# Mutating a minibinder against a Salmonella DUF1090 protein

The target is a DUF1090 domain-containing protein from Salmonella enterica. Its binding site lies on helices and mixes many charged and polar side chains with a few nonpolar ones.

Target sequence: MKHHQRLYLFTTALLTLSGLAHAASPTGCAAKRLEVENQMSYAREHNNTHQIAGLQKALREIDEHCTDPQLLKQRQLKVEEKTRKVAERQTELDQARETGNPKKMAQKQKKLDHAREELQDARNALGQ

Starting minibinder, 64 residues: SRFQYLMFMYYLYRKEDIDEDTLQRALAEVAEEDPPTARRAARIIRRLSDDDEDDEDDAALRAA

All structures here are computer models, and all effects on binding are predicted from those models, with nothing measured. Each step mutates the best design so far, called the reference, and is compared with it.

## Step 1: D17L/D55E

With D17L/D55E, the binder is predicted to rank far above the starting design. In a binder loop, Asp17 rests against target Val36, while Leu17 reaches both Val36 and Glu35. Leucine plausibly suits a nonpolar spot next to an acid better than aspartate does. In binder helix 4, Glu55 gives up the salt bridge from Asp55 to target Lys108. The two effects are not separated, and both mutations enter the new reference.

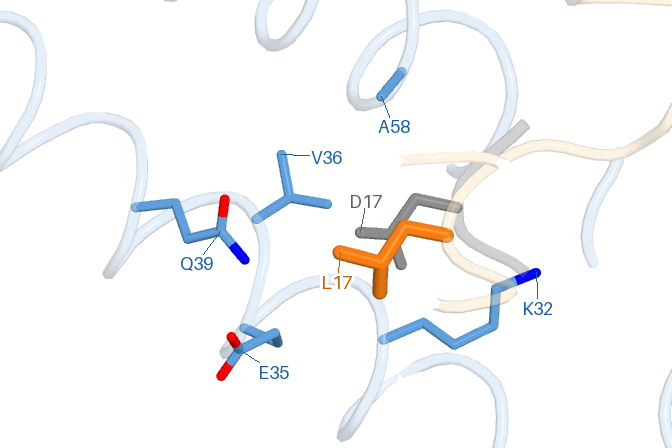
D17L near target Glu35 and Val36, with the old side chain in gray, the new one in orange and target residues in blue. Dashes in these pictures mark polar contacts in a single prediction; the text follows the consensus of the predictions, so the two can differ.

## Step 2: L17E/A60Y

With L17E/A60Y in place, predicted binding is much weaker than for the reference, which is kept. Binder Glu17 still touches target Val36 but puts a negative charge beside Glu35. Binder position 60, in helix 4, has no lasting contact as either residue. Repulsion at position 17 is the likelier cause, although the mutations come together.

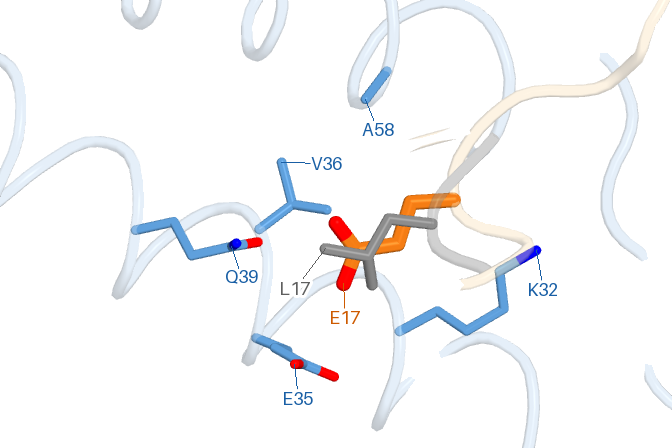
L17E near target Lys32, Glu35 and Val36.

## Step 3: F8V

F8V is expected to leave the binder holding the target less tightly, so it is dropped. Phe8, in binder helix 1, lies against target Gln51, Gly54 and Leu55. Valine reaches only His50 and Gln51, suggesting that it is too short to replace the ring.

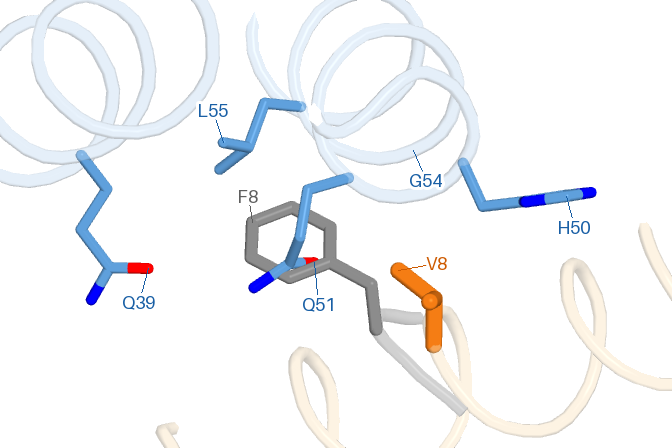
F8V near target His50, Gln51, Gly54 and Leu55.

## Step 4: F8D/R14K

With F8D/R14K, the modelled binder ranks far below the reference, and neither mutation is kept. Binder Asp8 touches target His50 and hydrogen-bonds to the Gln51 backbone, but loses Gly54 and Leu55. Further along binder helix 1, Lys14 loses the arginine's faint contact with target Glu118. The missing ring probably matters more, though this pair cannot establish that.

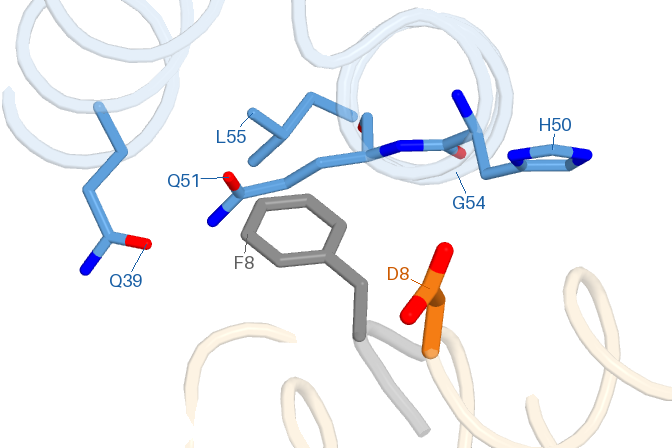
F8D near target His50, Gln51 and Leu55.

## Step 5: Y5H/E56T

With Y5H/E56T in place, computed binding is weaker, and the reference stands. Tyr5, in binder helix 1, covers target Ala53 and Gly54. Histidine keeps Ala53 but trades Gly54 for His50, hydrogen-bonding to its backbone. Binder position 56, in helix 4, has no stable contact before or after. The smaller ring may cover this surface less well.

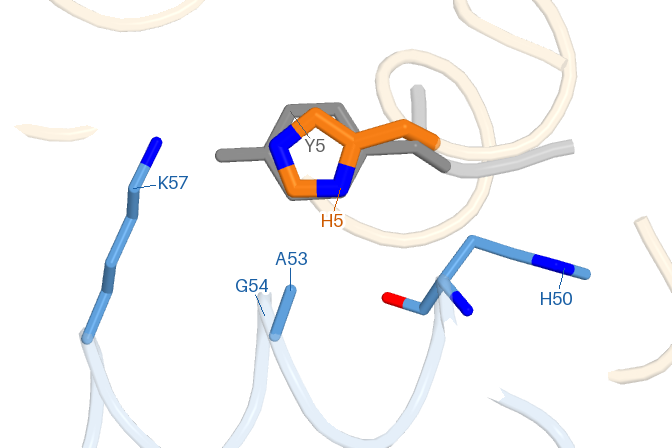
Y5H near target His50, Ala53 and Gly54.

## Step 6: Y11T

Y11T is predicted to leave the binder bound about as tightly, and the reference is unchanged. Tyr11, in binder helix 1, only grazes target Gln39, so losing that contact with threonine appears to cost little.

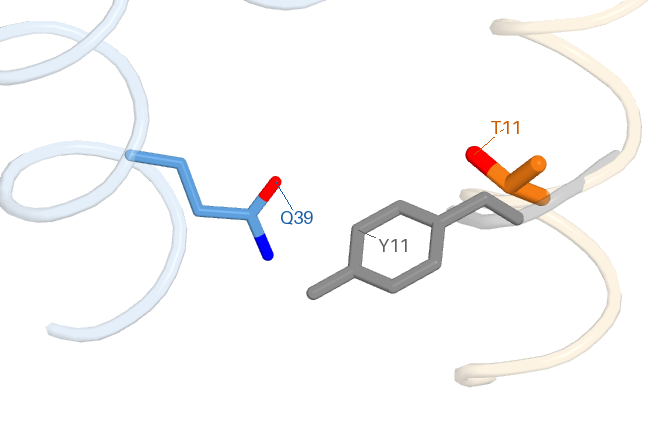
Y11T near target Gln39.

## Step 7: I18F/E29Q

With I18F/E29Q, the binder is expected to rank far below the reference, so the pair is discarded. Binder loop residue Ile18 sits on target Ala58, and phenylalanine extends to Glu61 as well. In binder helix 2, Gln29 reduces the salt bridge with target Lys57 to a glancing contact. Extra bulk, the lost charge pair or both could be responsible.

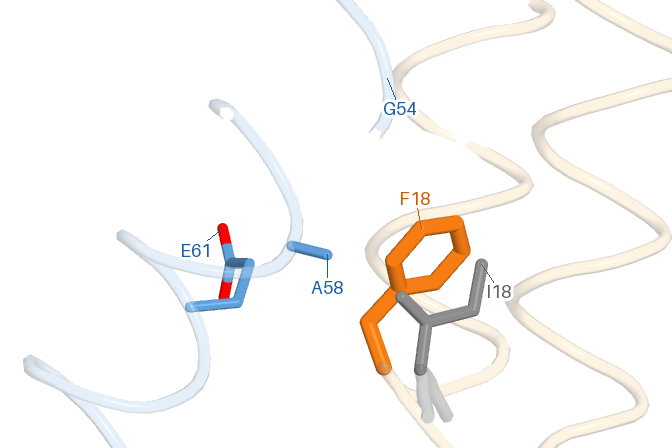
I18F near target Gly54, Ala58 and Glu61.

## Step 8: Q4K/F8H

With Q4K/F8H in place, modelled binding is weaker than for the reference, which stays. Position 4, in binder helix 1, touches target His50 as either residue. Binder His8 retains target Gln51 and Leu55 but loses Gly54. A smaller, more polar ring may be a poor substitute for phenylalanine, though the added lysine could also contribute.

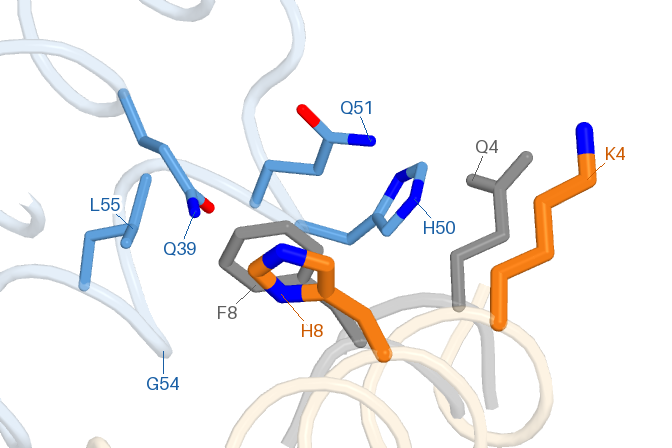
Q4K/F8H near target His50, Gln51, Gly54 and Leu55.

## Step 9: D51G

D51G is predicted to leave the binder gripping the target more tightly, and it joins the reference. Binder loop residue Asp51 brushes target Lys85, Arg89 and Lys111, whereas glycine brushes Lys110, Lys111 and His114. The binder also shifts on the target. Its Arg14 and Asp52 form salt bridges with target Asp121 and Lys111 respectively, and its Glu53 gains a backbone hydrogen bond to target Lys110. Glycine's flexible backbone may let the neighboring residues settle more favorably.

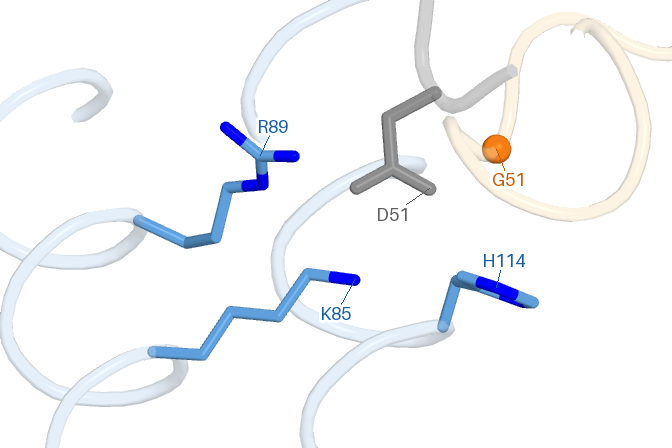
D51G near target Lys85, Arg89 and His114.

## Step 10: F8M

With F8M, the binder's predicted rank falls far below the reference, and Phe8 stays. In this reference the ring spans target His50, Gln51 and Leu55, of which methionine keeps only Gln51. Being hydrophobic seems insufficient without a broad, flat face.

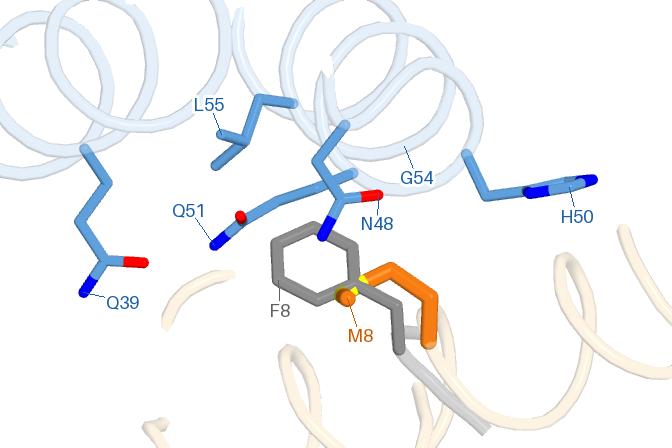
F8M near target His50, Gln51 and Leu55.

## Step 11: F8Y/R14A

With F8Y/R14A in place, computed binding is about the same, and the reference is retained. Binder Tyr8 preserves the ring's contacts with target His50, Gln51 and Leu55 and adds a hydrogen bond to Gln39. Binder Ala14 loses the salt bridge to target Asp121. Both mutations may be tolerated, or a gain may offset a loss.

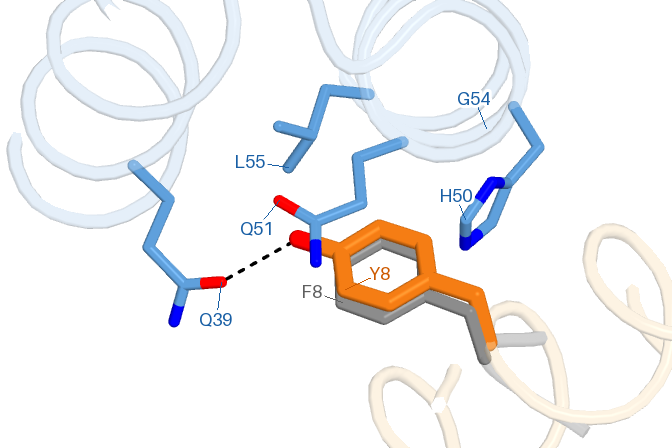
F8Y near target Gln39, His50, Gln51 and Leu55.

## Step 12: R25N

R25N is expected to leave binding about as tight, and is not carried forward. In binder helix 2, Arg25 forms a salt bridge with target Glu61, while asparagine hydrogen-bonds to target Lys57. One polar contact may compensate for the other.

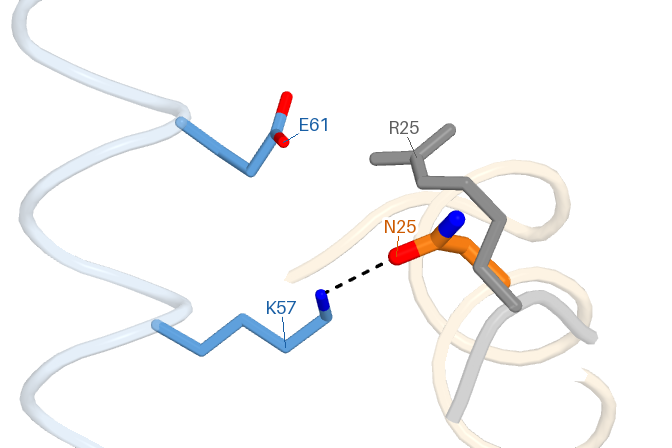
R25N near target Lys57 and Glu61.

## Step 13: D52I

With D52I, the modelled binder ranks alongside the reference, which remains in place. Binder loop residue 52 loses its salt bridge to target Lys111, but binder Asp50 and Glu53 pair with target Arg89 and Lys110 respectively. This acidic stretch seems able to meet the basic surface in more than one way.

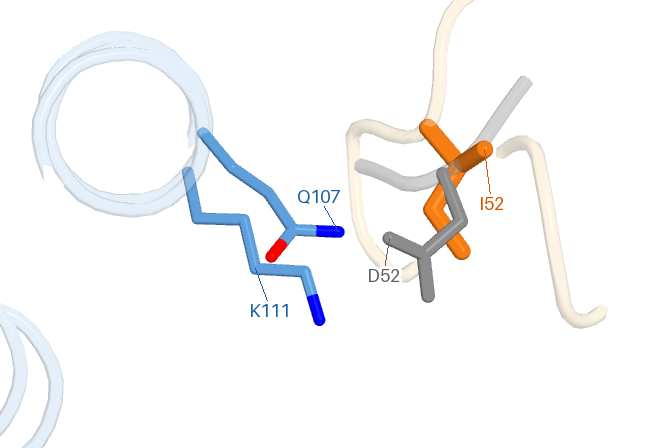
D52I near target Gln107 and Lys111.

## Step 14: R62K

With R62K in place, predicted binding roughly matches the reference, and the mutation is set aside. This swap in binder helix 4 preserves charge, and neither residue holds a target contact. The bridge from binder Arg14 to target Asp121 disappears without evident cost.

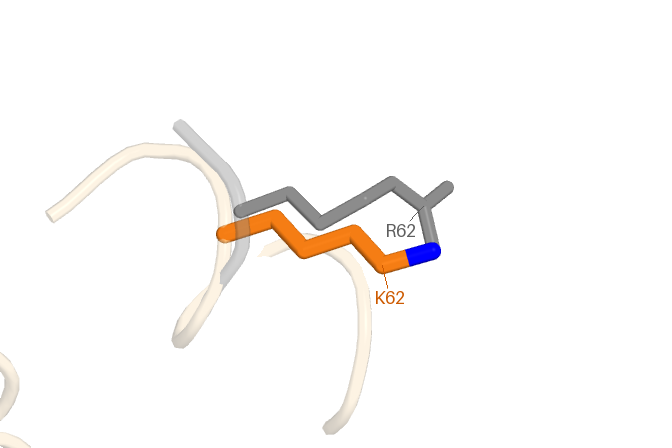
R62K, with no target residue close enough to be drawn.

## Step 15: F8D

F8D is predicted to leave the binder attached far less tightly, and is rejected. Binder Asp8 again touches target His50 and hydrogen-bonds to the Gln51 backbone while losing Leu55. Made without the R14K of step 4, it is enough for a large loss, which suggests that the hydrogen bond cannot replace the ring's packing.

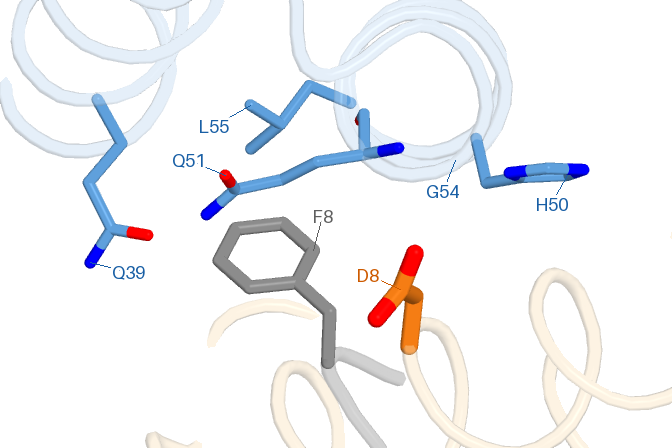
F8D near target His50, Gln51, Gly54 and Leu55.

## Step 16: D19S/D54T

With D19S/D54T, the binder is predicted to rank above the reference, and replaces it. Binder loop residue Asp19 has no stable contact, whereas Ser19 hydrogen-bonds to target Glu61 through both side chain and backbone. A small neutral donor plausibly suits that carboxylate better than another acid does. Binder loop position 54 holds no contact either way, but its share is not isolated. Elsewhere, binder Tyr11 gains a hydrogen bond to target Gln39, and binder Glu16 regains a backbone hydrogen bond to target Lys32.

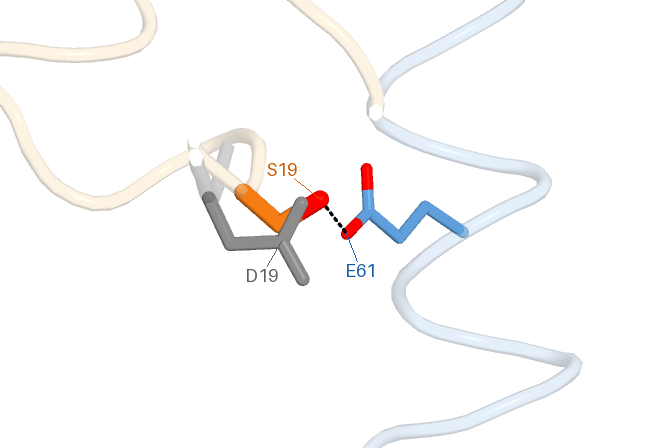
D19S near target Glu61.

## Step 17: I18R/E53Q

With I18R/E53Q in place, computed binding is much weaker, so the reference holds. Binder Arg18 keeps target Ala58, reaches Lys57 and forms a salt bridge with Glu61. Meanwhile, binder Gln53 loses the backbone hydrogen bond to target Lys110, and binder Met9 leaves target Gly54. The new contacts do not explain the loss. As in step 7, position 18 may favor a compact side chain, but both steps include a second mutation.

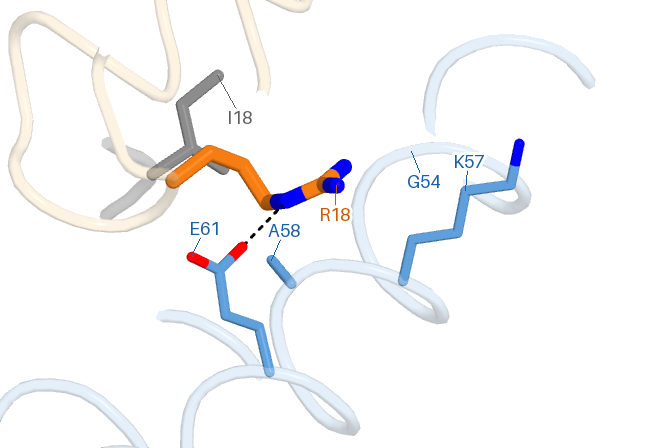
I18R near target Lys57, Ala58 and Glu61.

## Step 18: F8I

F8I is expected to leave the binder bound much less tightly, and is not adopted. Binder Ile8 keeps target His50 and Gln51 but loses Gly54 and Leu55, and neighboring contacts along binder helix 1 rearrange. Like valine, this branched side chain apparently cannot match the ring's reach.

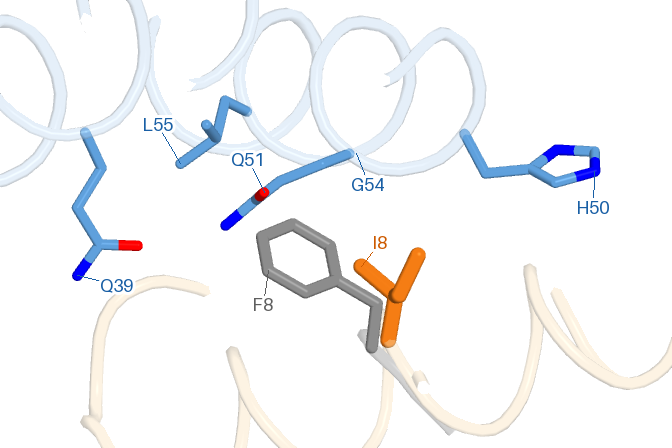
F8I near target His50, Gln51, Gly54 and Leu55.

## The resulting design: D17L/D19S/D51G/D54T/D55E

The best design carries the mutations of steps 1, 9 and 16, and is predicted to rank far above the start, with a confidently modelled interface.

Final sequence: SRFQYLMFMYYLYRKELISEDTLQRALAEVAEEDPPTARRAARIIRRLSDGDETEEDDAALRAA

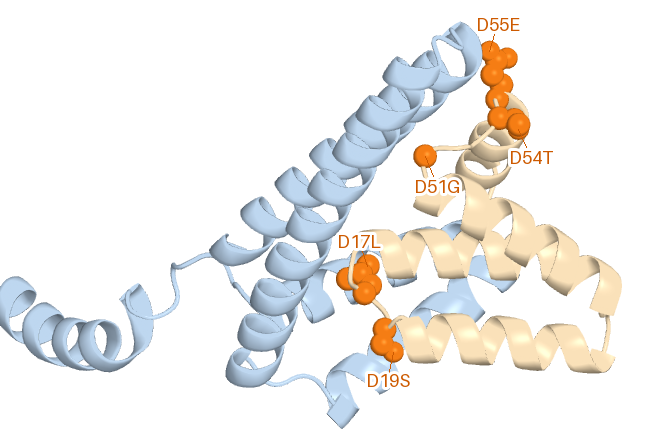
The whole final complex, with the target in pale blue, the binder in pale orange and side chains that differ from the start as orange spheres.

## What this target wants from a binder

The predictions favor a six-membered aromatic ring at binder position 8, lying across target His50, Gln51, Gly54 and Leu55. Phenylalanine serves, and tyrosine appears tolerated alongside R14A. Valine, isoleucine, methionine and aspartate are best avoided, and probably histidine too.

Paired mutations give less certain support to binder Leu17 against target Val36, Ile18 on target Ala58, Ser19 bonded to target Glu61, Tyr5 over target Ala53, and Glu29 opposite target Lys57. Glycine at binder position 51 improves the prediction by itself, while the substitutions tried at 11, 25, 52 and 62 change little. Beyond keeping the ring, the models suggest avoiding acids at binder positions 17 and 19, near target Glu35 and Glu61, and bulky or charged replacements at 18.